# Nanobody substitutions against a Chthonomonas metal transporter ATPase

The nanobody covered a surface of helix and neighbouring strands, where hydrophobic side chains lay among polar and charged ones. This surface belonged to the ATPase component of an ABC-type metal ion transport system from Chthonomonas, of which the sequence below may be a single domain.

Target sequence: MASKRSVRVRLDYPLNRVAEPVVYHLVTEFRLVPNIRRAQIDSRVGGWIALELDGSEEDLEAAMNYLNDLGITVTPIDETEDWNV

Starting nanobody: QVQLVETGGGLVQAGGSLRLSCVASGGTLSDYNAGWFRQAPGKERDFVAGINKSGTTTYYQDSVKGRFTISRDNAKNTVYLQMNSLKPEDTAVYYCKASESLLALFFGGDAVWGRGTLVTVSS

Here is the predicted structure of the unmutated complex.
Amino acid sequence: MASKRSVRVRLDYPLNRVAEPVVYHLVTEFRLVPNIRRAQIDSRVGGWIALELDGSEEDLEAAMNYLNDLGITVTPIDETEDWNV
Amino acid sequence: QVQLVETGGGLVQAGGSLRLSCVASGGTLSDYNAGWFRQAPGKERDFVAGINKSGTTTYYQDSVKGRFTISRDNAKNTVYLQMNSLKPEDTAVYYCKASESLLALFFGGDAVWGRGTLVTVSS
């Protein structure tokens, strides 16, 4: 059985990547289940998404490489961040 | 069992530069993904930068992108963090971390930590 893991990440988009359908690709290409908790997208200053990603460790690692190759900043989310506000 | 020791910390004025080193012993660092974390007083350890085993892929927290550079020299069993354009908010104890798993490096799991080196950036 493949190892399954849930991770919490913040993705910060540069301006040239705001239109990229990243969440679509995370589902269709990497078979991940995203749960978007917060997002702020602004065409003038870029954007960010805080989300939980569920999937195999192999798929999660591949997705991190994909995001990084696009110039999207991938950082782990501190447990102290308020997801429900 | 691999052990990690950080050096290069110190006091520097805002706008200055420092280079941190993380030297591994008791193992081969090239078998590990490596990263730097930092802990400011009263805060949790935060991710700063990471580098995969081969050194082909690097990761950075958004606040340090363009200012900090992670690199590795596998012949010297060492990982570096070049810190430029330092700001007072970069003041923290900097920790080296290594893991065979990229996910464990980022999100927790089986990993080894160094003892830390203090960086103080004065205004």

All structures were modelled, and effects on binding were predicted by scoring those models rather than measured. Numbering runs sequentially along each chain, not by an antibody scheme. Substitutions were always in the binder, and each step was compared with the parent sequence, the best design up to that point.

## Step 1: Y59L and F106L

With Y59L in CDR2 and F106L in CDR3, the nanobody was predicted to bind about as well as before. Binder Y59 had packed against target M64 and N68 and hydrogen-bonded to N65, whereas leucine, lacking the hydroxyl, met target V74 instead. Binder L106 kept target P76 but no longer reached M64. The parent sequence was retained.

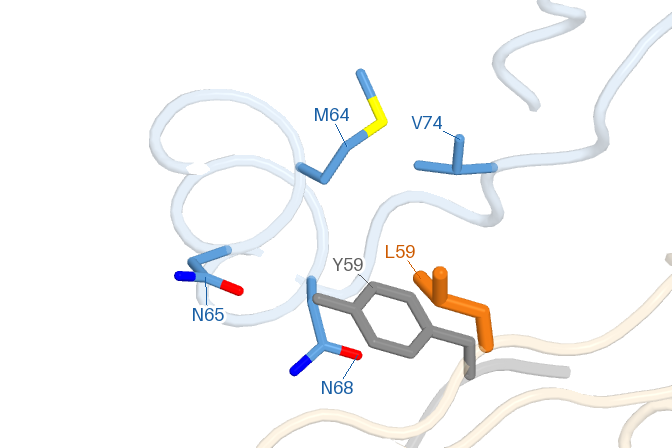
Y59L is shown with the old side chain in gray, the new in orange, and target M64, N65, N68 and V74 in blue. Here and below, any dashes link polar atoms that lie close in one sampled model; the discussion ignores those that don't recur across predictions.

## Step 2: T58N and L102Y

Combining T58N in CDR2 with L102Y in CDR3 gave a variant far inferior by the score, and it was dropped. Binder T58 had made a backbone hydrogen bond to target N68, and binder L102 had rested against target E61. The variant could not be placed reliably, so no new contacts could explain the result.

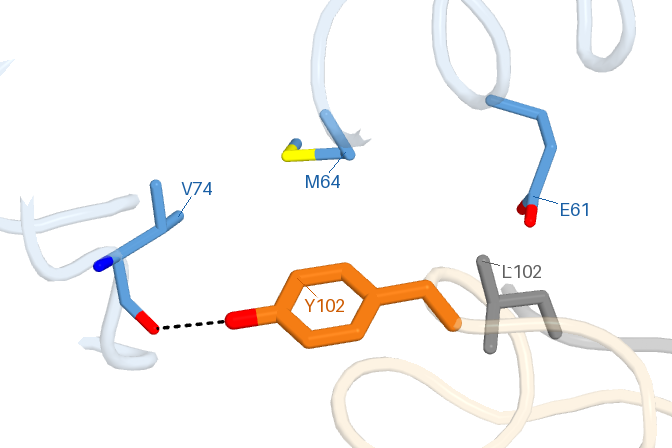
L102Y is shown with target E61, M64 and V74.

## Step 3: T57Q and F106L

T57Q in CDR2, together with F106L, was predicted to bind better, and both entered the parent sequence. Threonine had only grazed target N65 and N68, while the longer glutamine packed against both and hydrogen-bonded to target D69. Binder L106 again kept target P76 and gave up M64. An amide reaching this polar stretch of helix plausibly helped, although it was not tested alone.

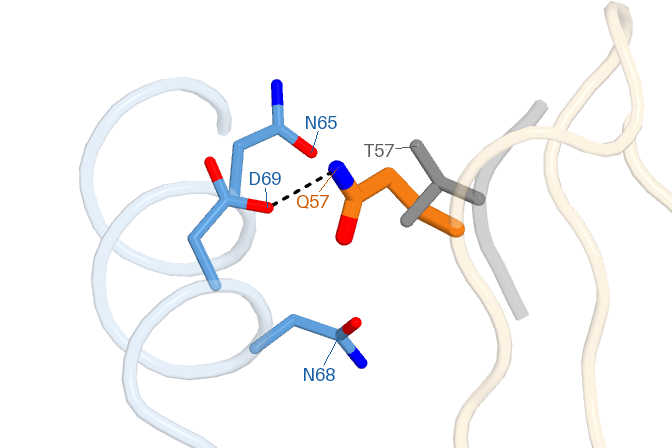
T57Q is shown with target N65, N68 and D69.

## Step 4: Q57Y and L102F

The pair Q57Y and L102F was inferior by the score and was not kept. Binder Y57 preserved the hydrogen bond to target D69 and the packing against N65, but lost N68. Binder F102 added target M64 to its contact with E61, while framework K65 stopped packing against target T73. A rigid ring may have fitted less well at either substituted position.

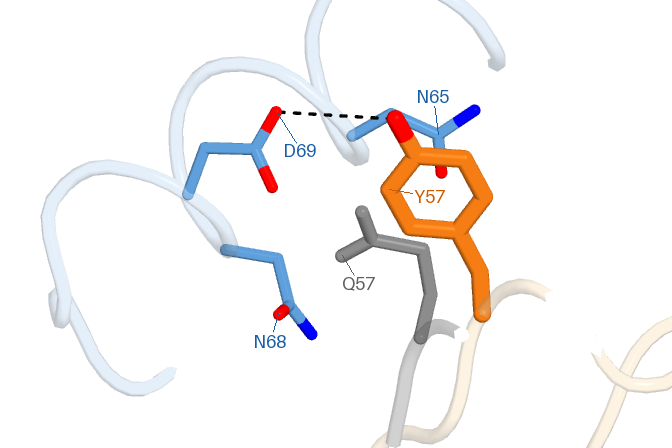
Q57Y is shown with target N65, N68 and D69.

## Step 5: L103I and F107G

The CDR3 substitutions L103I and F107G produced a design predicted to bind far worse, leaving the parent sequence unchanged. Binder F107 had covered a hydrophobic patch of target V7, V9, M64 and P76 and made a backbone hydrogen bond to R5. Glycine lost that bond and hardly reached the patch. Binder I103 kept target R5, E57 and L60 and added V7 and E61, so the missing ring was the likelier cause.

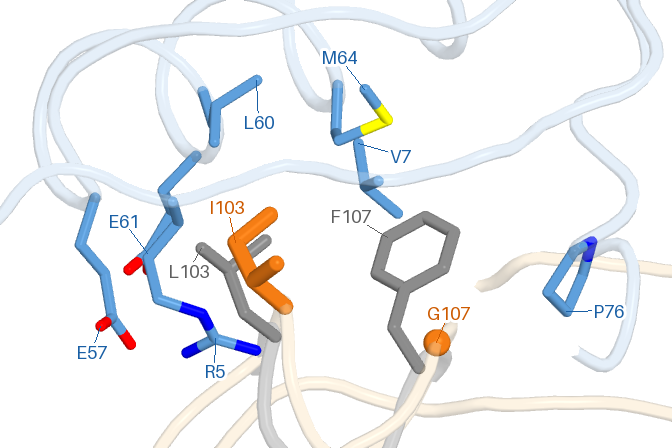
L103I and F107G are shown with target R5, V7, E57, L60, E61, M64 and P76.

## Step 6: Y59V and L103F

By the score, Y59V with L103F was inferior, and both were discarded. Binder F103 added target V7, E61 and M64, while binder V59 left the helix for target T73 and T75. The nanobody shifted, and its CDR2 lost hydrogen bonds to target N65, N68 and D69. Those losses may have outweighed the broader packing and a new salt bridge from binder D62 to target R10.

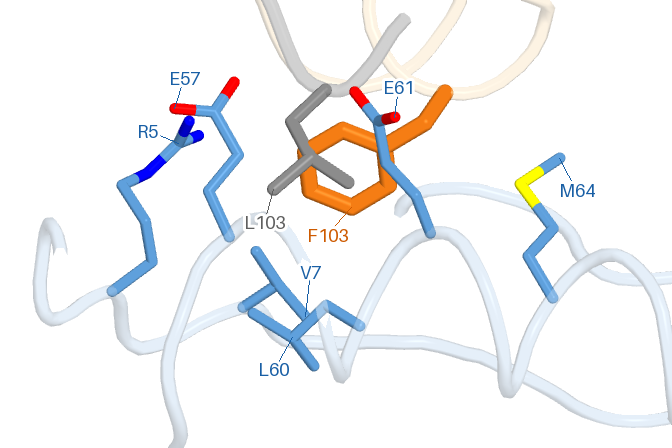
L103F is shown with target R5, V7, E57, L60, E61 and M64.

## Step 7: L102W and L103W

The variant carrying L102W and L103W was predicted to bind far worse and was set aside. The leucines had lain against target R5, E57, L60 and E61. Adjacent tryptophans may have been too bulky there, but modelling gave no dependable arrangement in which to check this.

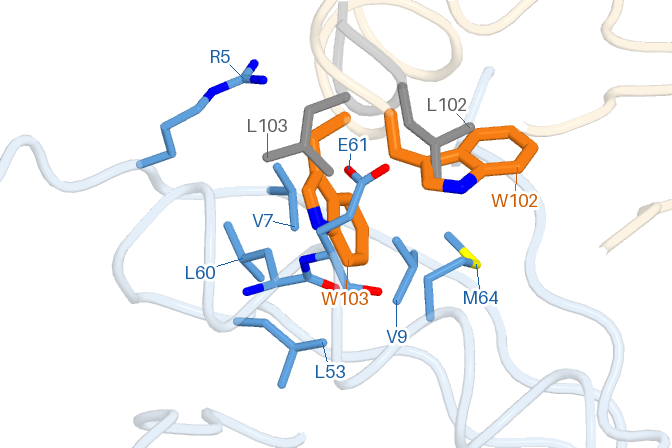
L102W and L103W are shown with target R5, V7, V9, L53, L60, E61 and M64.

## Step 8: L102V and L106F

L102V and the reversion L106F were far inferior by the score, so neither was adopted. Binder V102 still met target E61, binder F106 still met target P76, and both gained target M64. Binder Q57 lost its packing against target N68, but these modest changes did not explain so large a decline.

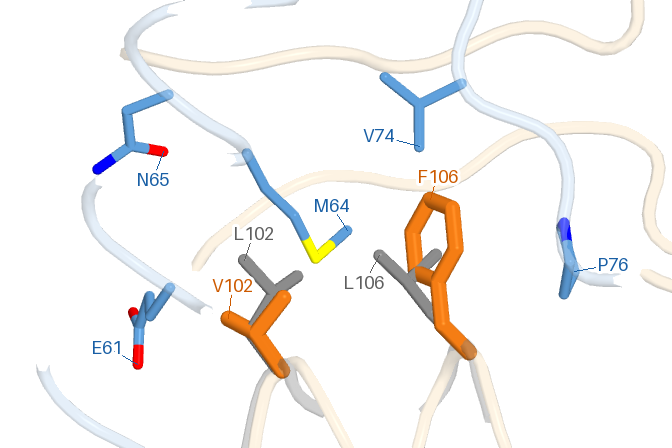
L102V and L106F are shown with target E61, M64, N65, V74 and P76.

## Step 9: S101K and L103I

With S101K and L103I in CDR3, the design was predicted to bind better and became the parent sequence. Binder I103 kept target R5, E57 and L60 and added E61 and M64, suggesting that its branching suited the helix face. Binder S101 had made no steady contact, and lysine only brushed target E57, though their opposite charges may have helped.

Elsewhere, binder D62 gained a salt bridge to target R10, while binder Q57 and T58 lost their hydrogen bonds to target D69 and N68, respectively.

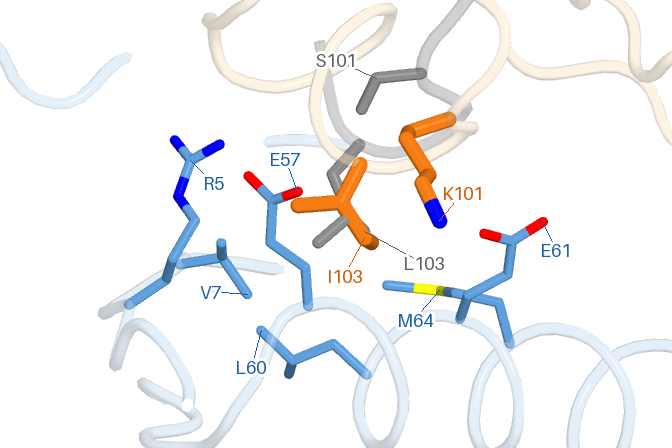
S101K and L103I are shown with target R5, V7, E57, L60, E61 and M64.

## Step 10: I103L and G108V

Pairing I103L with G108V in CDR3 gave a design predicted to bind far worse, and it was rejected. Leucine held target E57 and L60 but lost R5, E61 and M64. Binder V108 kept glycine's backbone hydrogen bond to target R5, while neighbouring binder F107 lost its own. Both reduced packing and a less flexible backbone could have contributed.

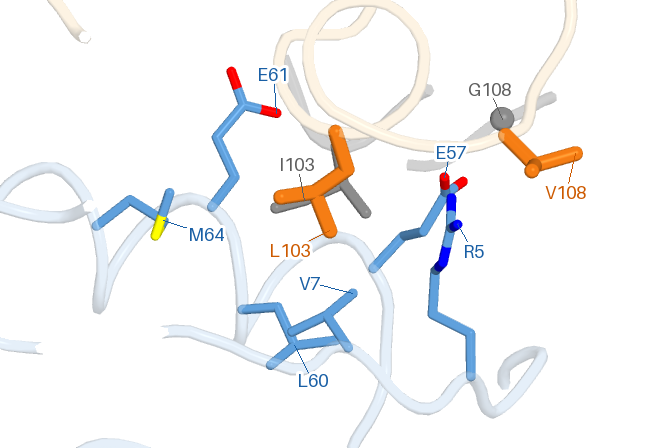
I103L and G108V are shown with target R5, V7, E57, L60, E61 and M64.

## Step 11: K101H and L102K

K101H with L102K was inferior by the score, and the parent sequence stood. Histidine, like the lysine before it, scarcely touched the target. Binder K102 traded packing against target E61 and M64 for hydrogen bonds to E61 and N65, and binder I103 and F107 also lost target M64. The polar contacts apparently did not make up for uncovering the methionine.

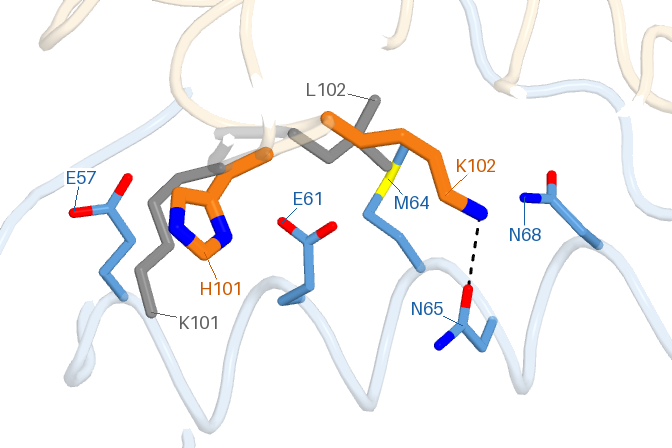
K101H and L102K are shown with target E57, E61, M64, N65 and N68.

## Step 12: Q57T and I103L

The reversions Q57T and I103L were far inferior by the score and were not carried forward. Binder T57 still packed against target N68 but lacked glutamine's hydrogen bond to target N65. Binder L103 and F107 both lost target M64, and the salt bridge from binder D62 to target R10 disappeared. As in step 10, the result suggested a preference for isoleucine without isolating it.

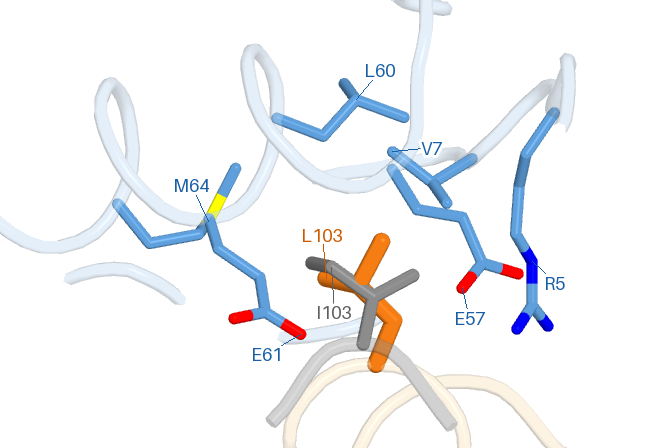
I103L is shown with target R5, V7, E57, L60, E61 and M64.

## Step 13: I103V and G108D

After I103V and G108D, the nanobody was predicted to bind worse, and both were dropped. The shorter valine kept isoleucine's contacts except target M64. Binder D108 retained the backbone hydrogen bond to target R5 but formed no salt bridge with it. Binder F107 lost its own bond to that arginine, as in step 10, hinting that the adjacent glycine helped position the loop.

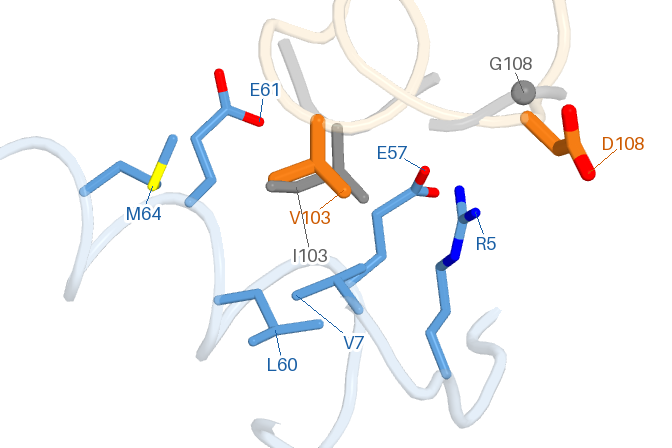
I103V and G108D are shown with target R5, V7, E57, L60, E61 and M64.

## Step 14: F107R and G108S

The design with F107R and G108S was predicted to bind far worse and was discarded. Both original residues had made backbone hydrogen bonds to target R5, and the ring had covered target V7, V9, M64 and P76. A charged arginine probably suited that nonpolar patch poorly, although the modelled complex was too uncertain to show new contacts.

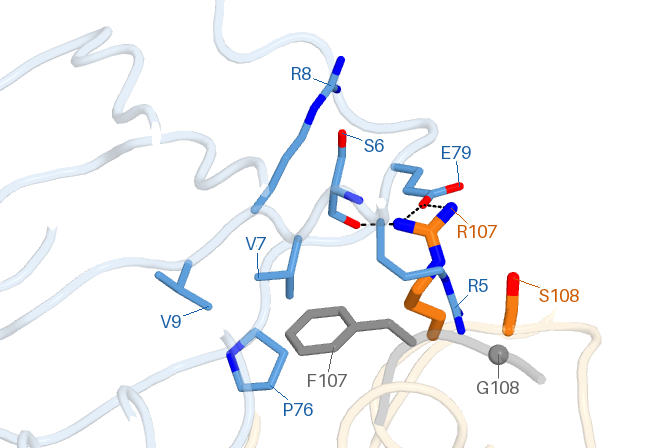
F107R and G108S are shown with target R5, S6, V7, R8, V9, P76 and E79.

## Step 15: A104V and F107Y

A104V and F107Y in CDR3 were superior by the score and joined the parent sequence. Tyrosine kept target V7, P76 and the bond to R5, gave up V9 and M64, and both packed against target R8 and hydrogen-bonded to its backbone. Binder V104, like alanine, made only glancing contact.

Binder K101 also gained a salt bridge to target E57, and binder L102 a backbone hydrogen bond to target E61. A ring able to bond to the strand was a plausible benefit, but an indirect effect of valine could not be excluded.

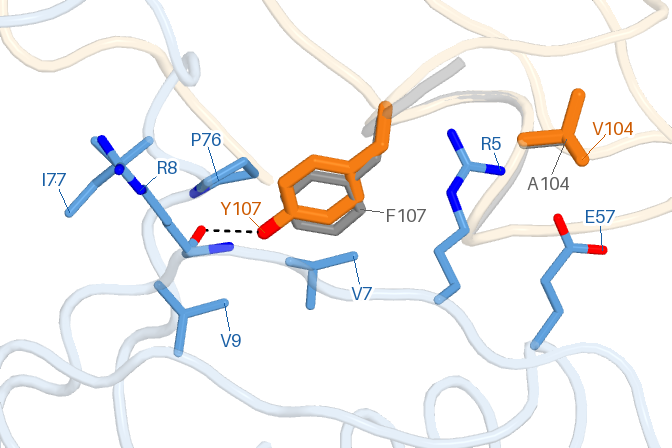
A104V and F107Y are shown with target R5, V7, R8, V9, E57, P76 and I77.

## Step 16: Y59L and L102I

Y59L combined with L102I was predicted to bind worse, so the parent sequence was kept. Binder L59 still packed against target V74 and P76 but lost tyrosine's hydrogen bond to N68. Binder I102 reproduced leucine's contacts, while binder Y107 lost packing against target R8 and P76. These losses may have outweighed new hydrogen bonds elsewhere.

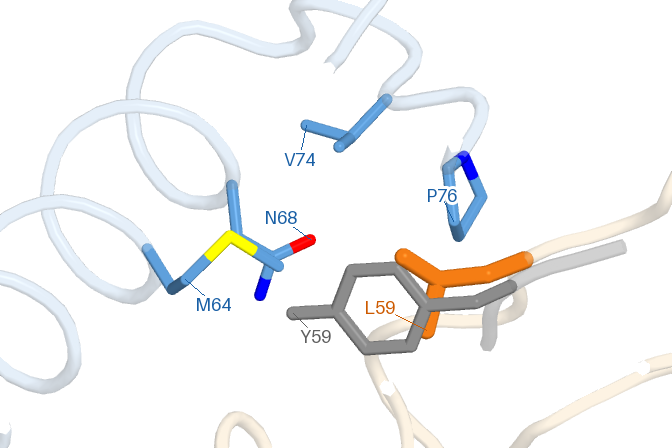
Y59L is shown with target M64, N68, V74 and P76.

## The resulting design

The best design came from step 15 and carried T57Q, S101K, L103I, A104V, F106L and F107Y. It was predicted to bind far better than the starting nanobody, with a confidently modelled interface.

Final sequence: QVQLVETGGGLVQAGGSLRLSCVASGGTLSDYNAGWFRQAPGKERDFVAGINKSGTQTYYQDSVKGRFTISRDNAKNTVYLQMNSLKPEDTAVYYCKASEKLIVLLYGGDAVWGRGTLVTVSS

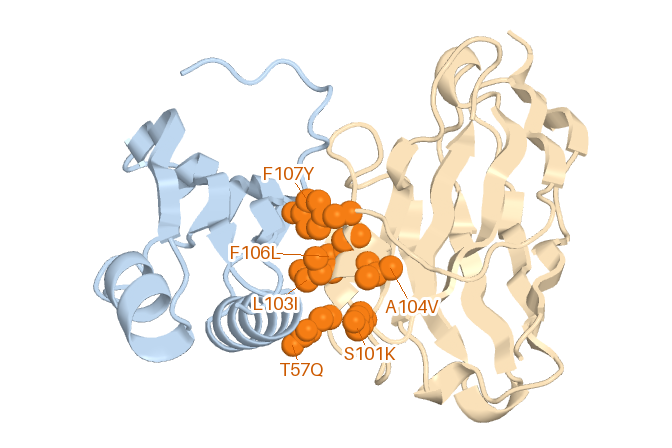
The whole final complex is shown with the target in pale blue, the binder in pale orange, and side chains that differ from the start as orange spheres.

## What this target wants from a binder

The predictions favored a largely hydrophobic CDR3 spanning helix and strands, though paired substitutions left each individual preference an inference. Binder L102 and I103 supplied medium-sized aliphatic side chains around target L60, E61 and M64, and binder L106 sufficed against target P76. Binder position 107 did best with an aromatic ring, particularly tyrosine bonded to the backbone of target R8, followed by a glycine beside target R5.

Around this core, the predictions favored polar partners: binder K101 opposite target E57, binder Q57 and Y59 near target N65 and N68, and framework D62 opposite target R10. They disfavored designs with glycine or arginine at binder position 107, aromatic bulk at 102 or 103, lysine or a beta-branched residue at 102, or a replacement for G108.